# Antibody substitutions against a DjlA N-terminal domain protein

A histidine stood out on a helix of the target, a co-chaperone DjlA N-terminal domain-containing protein from Synechococcus elongatus. In the starting antibody Fv, an aspartate, a phenylalanine and another histidine from the light chain gathered around it.

Target: MNATQRKLLMQLVIGAAWVDGDLDQPERQYLQTLLERQKLDHDPDLLVLLETPIGLPQLEAWLVTFLQGTSTPTRLAALATIANLLMADGVVNRSEHSLLDEIHSLMAQIPASRDEEEYRQAAPGLVQGLSGLVRRALNGAKHLFQ

Starting Fv: VH: QVQLQESGPGLVKPSETLSLTCTVSGFSVSRDDWHWVRQAPGKGLEWLGVIEYRGETRYNTPFTSRLTISVDTSKNQFSLKLSSVTAADTAVYYCARQQGSYFGHWGQGTLVTVSS VL: EIVLTQSPDFQSVTPKEKVTITCRASQSVVDFLHWYQQKPDQSPKLLIKHAAKLESGIPSRFSGSGSGTDFTLTINSLEAEDAATYYCQQPAYVPYTFGQGTKLEIK

A model of the two together, with the target as the first chain:
């Protein structure tokens, strides 16, 4: 993945964390750690996103942009990168198998298509799946930052 | 039922271009990612490259200057060209369909011998 | 590039024995690792996907385990038809790579 794709991926991860609720301070600290691992901890747009809620329409639009700009190899690398990030500190060891099952389920829901409208129709389900994945990792991580 | 079959010359002279075609039936070549994998006699599997459904290609590092993978949607085929071949390019060549993240459908393979 | 190293390269085994083949990745692929079986003069055949998920139609004597960098393929009671070469493969990061293969022969 190139730098633009890595930034968009982190926008999706942080945006997914906001979707069903607020971020408390331990959750923000965990997301900051993820940015540091990706060497994106000085990007002003991502830093603002740690403090500013994002709605479903914006997150769905970012997801469609990512899908339009990628095909299977880049998407697999993105999912493996997310999984490695979320598992790096042992945060996810307690729920490791179910988290990985969810990651593969996300991949299976992506339309094998070039059609933007198919991506737009799939985006709500993909966003909910990504949000569930990220929120589970955040809940696991709270014990490390409290 | 998806089927893949490789075709092309079984003998290629050194320094020439190896050219193979994979014919796909039961699925549109334009809707998936399609791979070439080879296996030298008595050796392991080596991934050569992929043509993505969006038309982009990715090649294994040793082949970036010699390998071209292309698609012909009107014939439901994808193809491999490997230029400047040597005896080291003698192998069985497989085409494969990527399903999710795995290769679930393979051609039968075709032996290409590089010899004077 | 992610290097996959299998062990052993070759094993001669008695029917009904348990066989274990390992695959080590040079960096984490999480569970993005597949196992293929290749019989002589045949195309590779998918056995196990995502480290541990048995492909449909594959006998239950085959199983896989592992995540991150260390993976294992197990054949719990070897049958004569299991004589083949086995490859691990990572699909996460281009260039995609295979292990060097493990050849099993029947005594």
């Amino acid at each position: 993945m190139n730098a633009t794709q890595r930034k968009l991926l982190m926008q999706l991860v942080i945006g997914a964390a906001w979707v069903d609720g607020d971020l408390d301070q331990p959750e923000r600290q965990y997301l900051q750690t993820l940015l540091e691992r990706q060497k994106l901890d000085h990007d002003p747009d991502l830093l603002v996103l740690l403090e500013t809620p994002i709605g479903l329409p914006q997150l769905e639009a970012w997801l469609v942009t990512f899908l339009q700009g990628t095909s299977t190899p880049t998407r697999l690398a993105a999912l493996a990168t997310i999984a490695n990030l979320l598992m790096a500190d042992g945060v996810v060891n307690r729920s490791e198998h179910s988290l990985l099952d969810e990651i593969h389920s996300l991949m299976a829901q992506i339309p094998a298509s070039r059609d933007e409208e198919e991506y737009r129709q799939a985006a709500p389900g993909l966003v909910q799946g990504l949000s569930g994945l990220v929120r589970r990792a955040l809940n696991g991580a709270k014990h490390l930052f409290q | 039922q998806v089927q893949l079959q490789e075709s092309g010359p079984g003998l290629v002279k050194p320094s020439e271009t190896l050219s193979l075609t994979c014919t796909v039936s039961g699925f549109s070549v334009s809707r998936d990612d399609w791979h070439w994998v080879r296996q030298a006699p008595g050796k392991g599997l080596e991934w050569l490259g992929v043509i993505e459904y969006r038309g982009e290609t990715r090649y294994n590092t040793p082949f970036t200057s010699r390998l071209t993978i292309s698609v012909d949607t009107s014939k439901n085929q994808f193809s491999l060209k490997l230029s400047s071949v040597t005896a080291a390019d003698t192998a069985v060549y497989y085409c494969a369909r990527q399903q999710g993240s795995y290769f679930g459908h393979w051609g039968q393979g075709t032996l290409v011998t590089v010899s004077s | 590039e992610i290097v996959l190293t299998q062990s052993p390269d070759f094993q001669s085994v008695t029917p009904k024995e348990k066989v274990t083949i390992t695959c080590r990745a040079s960096q984490s692929v999480v569970d993005f690792l597949h196992w293929y079986q290749q019989k002589p003069d045949q195309s590779p055949k998918l056995l196990i996907k995502h480290a541990a998920k048995l492909e449909s139609g594959i006998p239950s004597r085959f199983s896989g385990s592992g995540s991150g960098t260390d993976f294992t393929l197990t054949i719990n009671s070897l049958e004569a038809e299991d004589a083949a070469t086995y490859y691990c493969q990572q699909p996460a990061y281009v260039p995609y790579t295979f292990g060097q293969g493990t050849k099993l022969e029947i005594k």

The light chain covered this residue, target H104, and the neighbouring helix from L76 to N84. The heavy chain met the target around S71 and R114. Numbering is sequential along each chain, and "the template" means the best design at each point. All structures, gains, losses and neutral effects described here were computed, not measured.

## Variant 1: light-chain V30→S

Light-chain V30→S was predicted to be severely damaging. The valine had nestled against target A83, N84 and L100, whereas the serine variant could not be placed reliably. A smaller, polar side chain probably left this largely hydrophobic patch poorly covered.

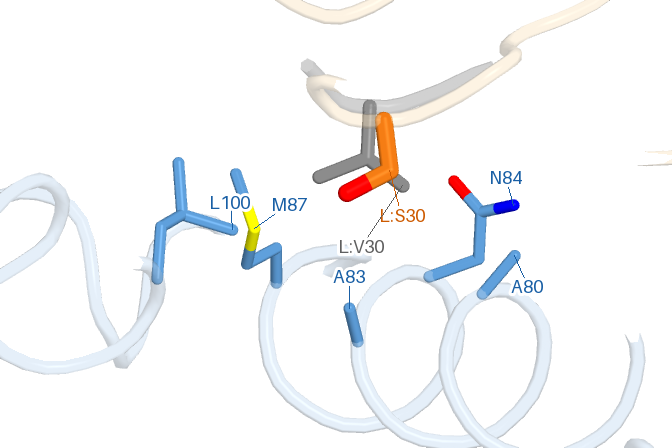
Light-chain V30→S is overlaid on the template pose near target A83, N84 and L100, with the old side chain gray, the new one orange and target residues blue. In every panel, a dashed line is a polar contact in that particular model; the text counts only contacts that most of the models share.

## Variant 2: heavy-chain R58→H

Heavy-chain R58→H gave a far poorer predicted binder than the starting template. Arginine had hydrogen-bonded to target T74, and with histidine no dependable binding arrangement emerged. Its shorter reach may have mattered in this version of CDR-H2.

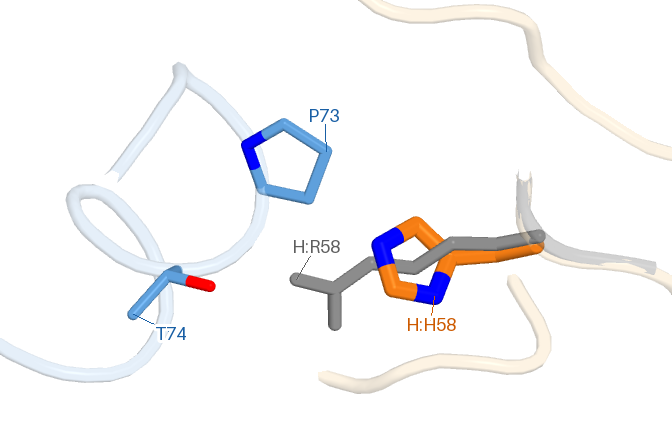
Heavy-chain R58→H is overlaid on the template pose beside target P73 and T74.

## Variant 3: light-chain A92→V

With light-chain A92→V, the Fv was expected to be a much weaker binder. The alanine's backbone had hydrogen-bonded to the backbone of target A77, but the variant's placement was uncertain. So close an approach plausibly left no room for a branched side chain.

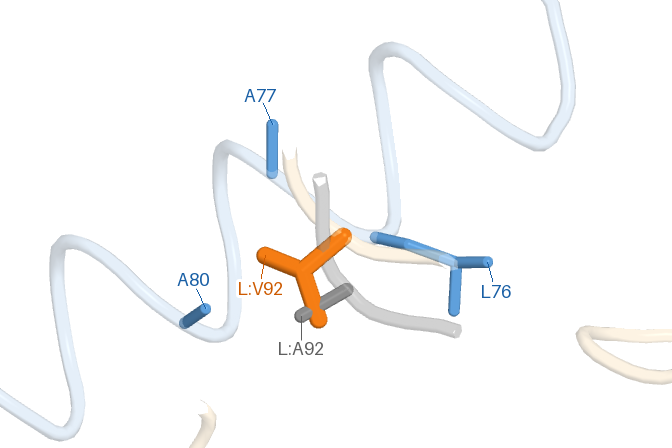
Light-chain A92→V is shown with target L76, A77 and A80.

## Variant 4: heavy-chain Y53→G

Heavy-chain Y53→G was predicted to be advantageous, and this variant became the template. Tyrosine had leaned on target S71, S113 and R114, with hydrogen-bond partners including R75 and Y119. Glycine made no lasting contact.

Next door, heavy-chain E52 gave up its hydrogen bond to target S71 and its contact with P73, gaining a bond to the T72 backbone and a salt bridge to R114. Removing the ring may have let the glutamate reach that positive charge.

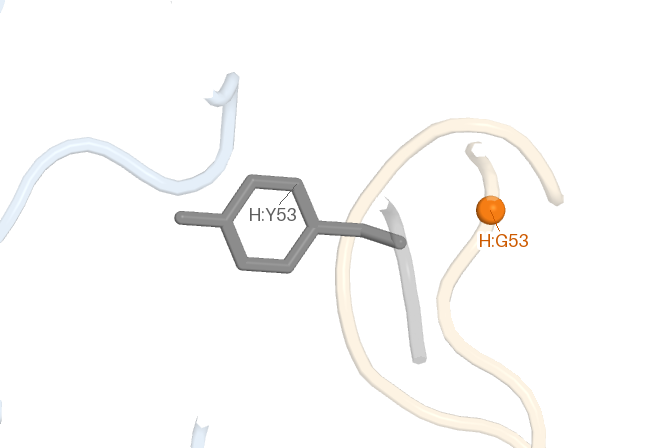
Heavy-chain Y53→G is shown with the earlier binder overlaid on the variant's pose and no target residue near enough to draw.

## Variant 5: light-chain D31→S/H50→S

The light-chain D31→S/H50→S variant was predicted to bind far more weakly than the new template. Both original side chains had touched target H104. Light-chain S31 kept its contact with target L100 but lost H104, while light-chain S50 touched and hydrogen-bonded to that histidine. The serines probably enclosed it less well, although neither substitution was tested alone.

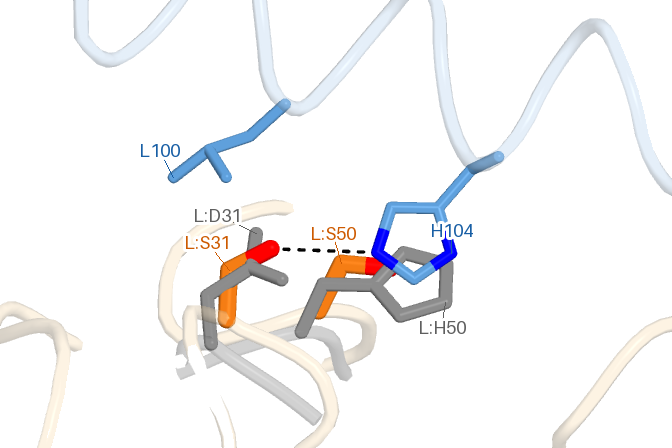
Light-chain D31→S/H50→S is shown with target L100 and H104.

## Variant 6: light-chain A92→L/Y96→F

Light-chain A92→L/Y96→F was predicted to be strongly damaging. The alanine had bonded through its backbone to target A77, and the tyrosine had only grazed P73 and L76. No trustworthy complex was obtained afterwards. Crowding by leucine would fit the earlier valine result, but loss of the tyrosine hydroxyl could also have contributed.

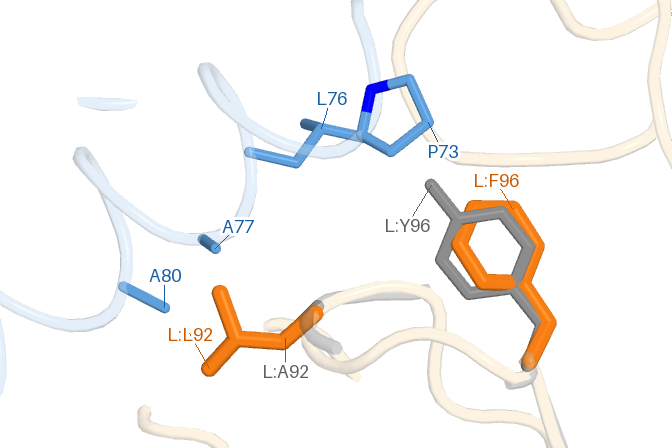
Light-chain A92→L/Y96→F is overlaid on the template pose near target P73, L76, A77 and A80.

## Variant 7: heavy-chain D33→L/light-chain F32→D

Heavy-chain D33→L/light-chain F32→D produced a much poorer predicted binder. The aspartate had hydrogen-bonded to target T72, and the phenylalanine had rested against L79, A80 and H104. The new contacts could not be established. Leucine's side chain cannot hydrogen-bond, and a carboxylate is costly to bury on a hydrophobic surface, so either substitution could have been responsible.

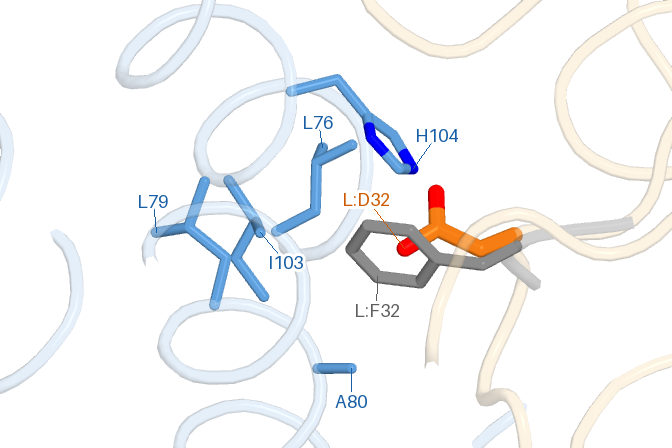
Light-chain F32→D is overlaid on the template pose near target L79, A80 and H104.

## Variant 8: light-chain F32→Y

The light-chain F32→Y variant was expected to be a far weaker binder. The ring still met target A80 and H104 but touched L76 in place of L79, and light-chain D31 stopped packing against H104. The added hydroxyl may have been hard to accommodate in this snug, mostly nonpolar site.

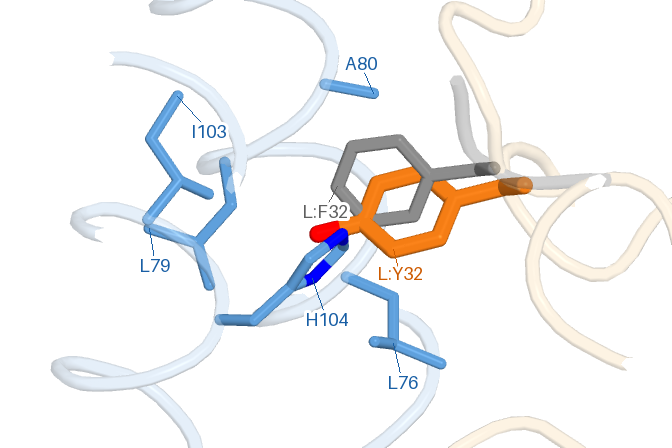
Light-chain F32→Y is shown among target L76, L79, A80, I103 and H104.

## Variant 9: heavy-chain R54→K/light-chain V30→T

Heavy-chain R54→K/light-chain V30→T was predicted to be highly damaging. The arginine had lain against target R114 despite their like charges, whereas lysine found no stable partner. The Fv shifted, with the threonine meeting target A61 instead of A83, N84 and L100. Added polarity may have loosened the valine's anchorage, but the substitutions' effects could not be separated.

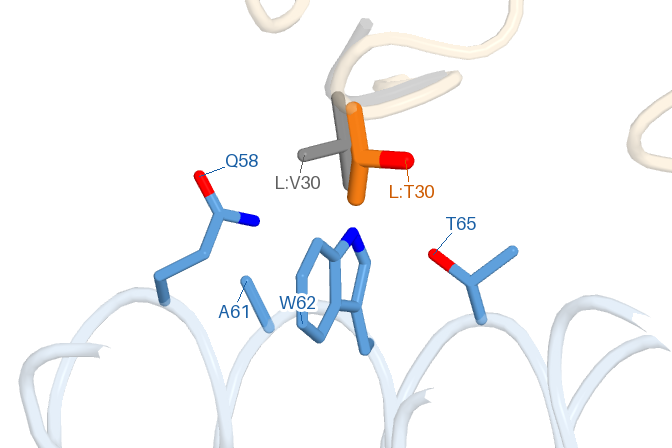
Light-chain V30→T is shown near target Q58, A61, W62 and T65, with the earlier binder overlaid on the variant's pose.

## Variant 10: heavy-chain R58→H

On the template carrying heavy-chain G53, heavy-chain R58→H was predicted to be tolerated, with little change, and was not retained. Both arginine and histidine hydrogen-bonded to target S71 and touched P73. Unlike in variant 2, the arginine here had a role that histidine could apparently fill.

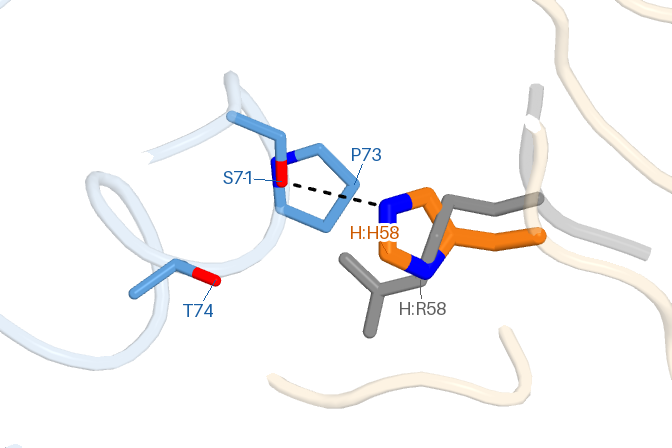
Heavy-chain R58→H is shown with target S71, P73 and T74.

## Variant 11: light-chain A52→S

Light-chain A52→S left predicted binding essentially unchanged, so the template stood. Neither side chain held a consistent target contact, which probably explained why an extra hydroxyl mattered so little.

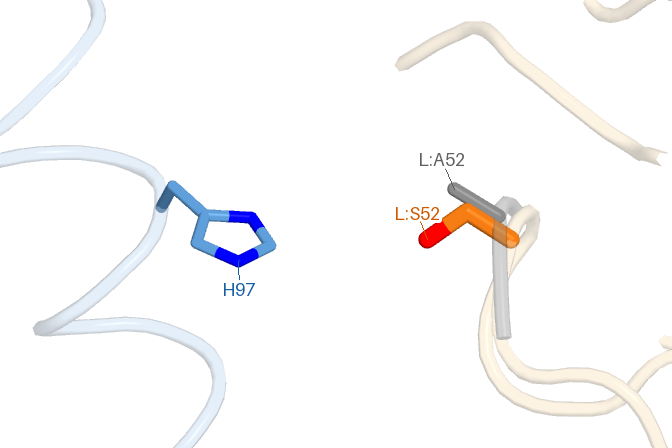
Light-chain A52→S is shown with target H97.

## Variant 12: light-chain V30→Q

With light-chain V30→Q, the Fv was predicted to bind much more weakly. No convincing arrangement replaced the valine's fit against target A83, N84 and L100. Both short serine and long glutamine had now fared badly, suggesting a need for a compact, nonpolar side chain.

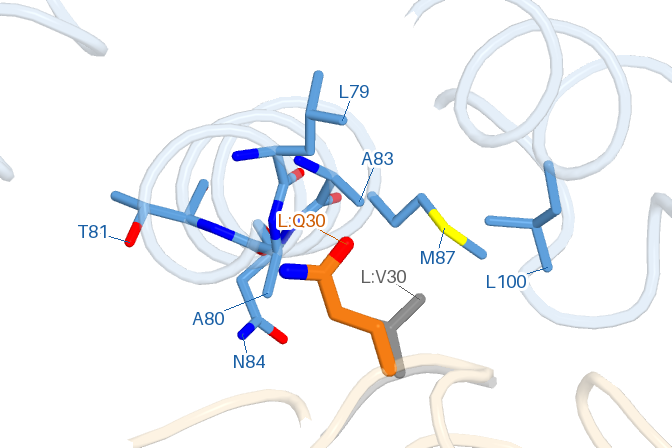
Light-chain V30→Q is overlaid on the template pose near target A83, N84, M87 and L100.

## Variant 13: heavy-chain E52→D

Heavy-chain E52→D gave a better predicted binder and joined heavy-chain G53 in the template. Aspartate kept the salt bridge to target R114 and now packed against that residue, while the contacts with S71 and the T72 backbone disappeared. The shorter, less flexible acid may have held the charge pair more steadily.

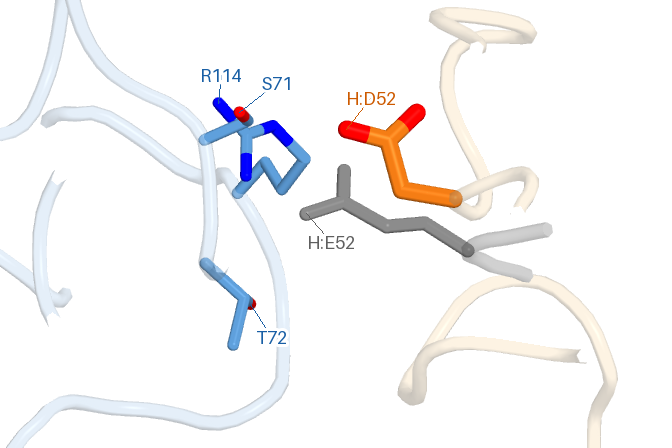
Heavy-chain E52→D is shown with target S71, T72 and R114.

## Variant 14: heavy-chain R58→H

Heavy-chain R58→H was predicted to be tolerated on the updated template, but brought no clear gain and was not carried forward. Contact with target P73 persisted, and the hydrogen bond moved from T74 to S71. Trading one hydroxyl partner for another seemed a roughly even exchange.

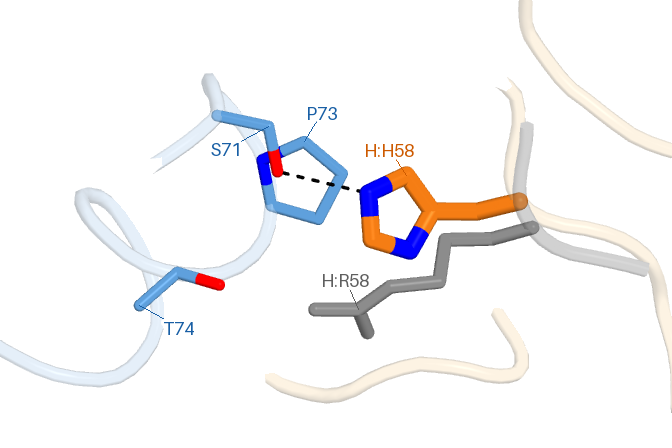
Heavy-chain R58→H is shown beside target S71, P73 and T74.

## Variant 15: heavy-chain G53→Y/R58→H

The heavy-chain G53→Y/R58→H variant was predicted to bind more tightly and became the template. Where glycine had lacked a partner, tyrosine lay against target A112 and S113 and hydrogen-bonded to R75, Y119 and the S113 backbone. Histidine again exchanged T74 for S71. Heavy-chain D52 gained a bond to the backbone of target T72, as did heavy-chain R54 to those of Q68 and T70.

Histidine alone had been neutral, so the gain appeared to require tyrosine, possibly in cooperation with it. This sequence differed from variant 2 only at heavy-chain position 52, suggesting that the shorter acid let the loop accommodate both rings.

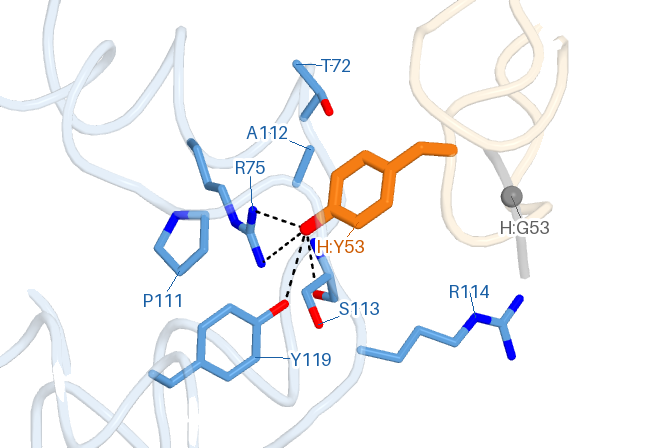
Heavy-chain G53→Y is shown with target R75, A112, S113, R114 and Y119.

## Variant 16: heavy-chain S101→G

Heavy-chain S101→G was expected to give a weaker binder, and serine was kept. It had sat against target L76, whereas glycine only brushed T72 and L76. Heavy-chain D33 and D52 also lost contacts with target T72, although CDR-H2 gained others with S71 and R114. The small side chain probably helped to seat the heavy chain.

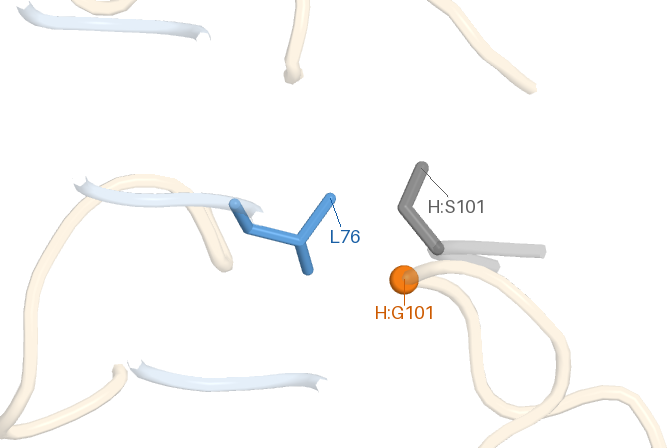
Heavy-chain S101→G is shown with target L76.

## Net substitutions: heavy-chain E52→D/R58→H

Variant 15 was the best design overall and a far better predicted binder than the start. With heavy-chain Y53 restored, it differed from the starting Fv only by heavy-chain E52→D/R58→H, and its interface was modelled with confidence.

Final Fv: VH: QVQLQESGPGLVKPSETLSLTCTVSGFSVSRDDWHWVRQAPGKGLEWLGVIDYRGETHYNTPFTSRLTISVDTSKNQFSLKLSSVTAADTAVYYCARQQGSYFGHWGQGTLVTVSS VL: EIVLTQSPDFQSVTPKEKVTITCRASQSVVDFLHWYQQKPDQSPKLLIKHAAKLESGIPSRFSGSGSGTDFTLTINSLEAEDAATYYCQQPAYVPYTFGQGTKLEIK

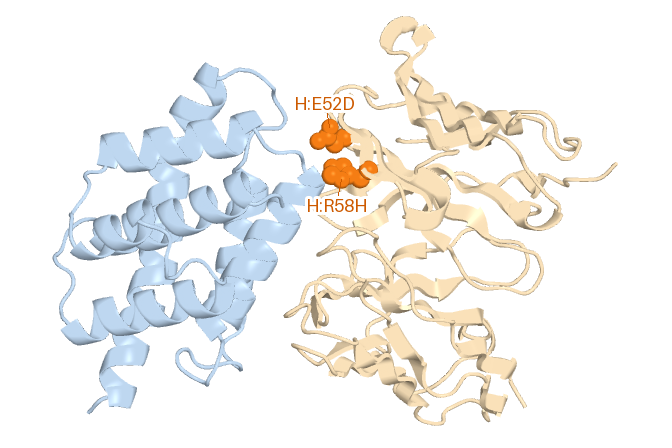
The whole final complex is shown with the target pale blue, the binder pale orange and the side chains from heavy-chain E52→D/R58→H as orange spheres.

On the target's helices, the predictions favored a close, largely nonpolar fit: compact light-chain V30 against target A83 and L100, the hydroxyl-free ring of light-chain F32 against L79 and A80, and small light-chain A92 beside A77. Around target H104, they preferred light-chain D31 and H50 to a pair of serines.

Near the target's loops, they favored a polar network: a short acid at heavy-chain 52, tyrosine at 53 reaching target R75 and Y119, and histidine at 58 beside target S71 and P73. These residues were best judged together, since the tyrosine and histidine were each unfavorable in the starting loop. Heavy-chain D33 and S101 supported them at target T72 and L76.

The changes to avoid, as predicted, were polarity at light-chain 30 or 32, bulk at light-chain 92, and loss of the side chain at heavy-chain 101.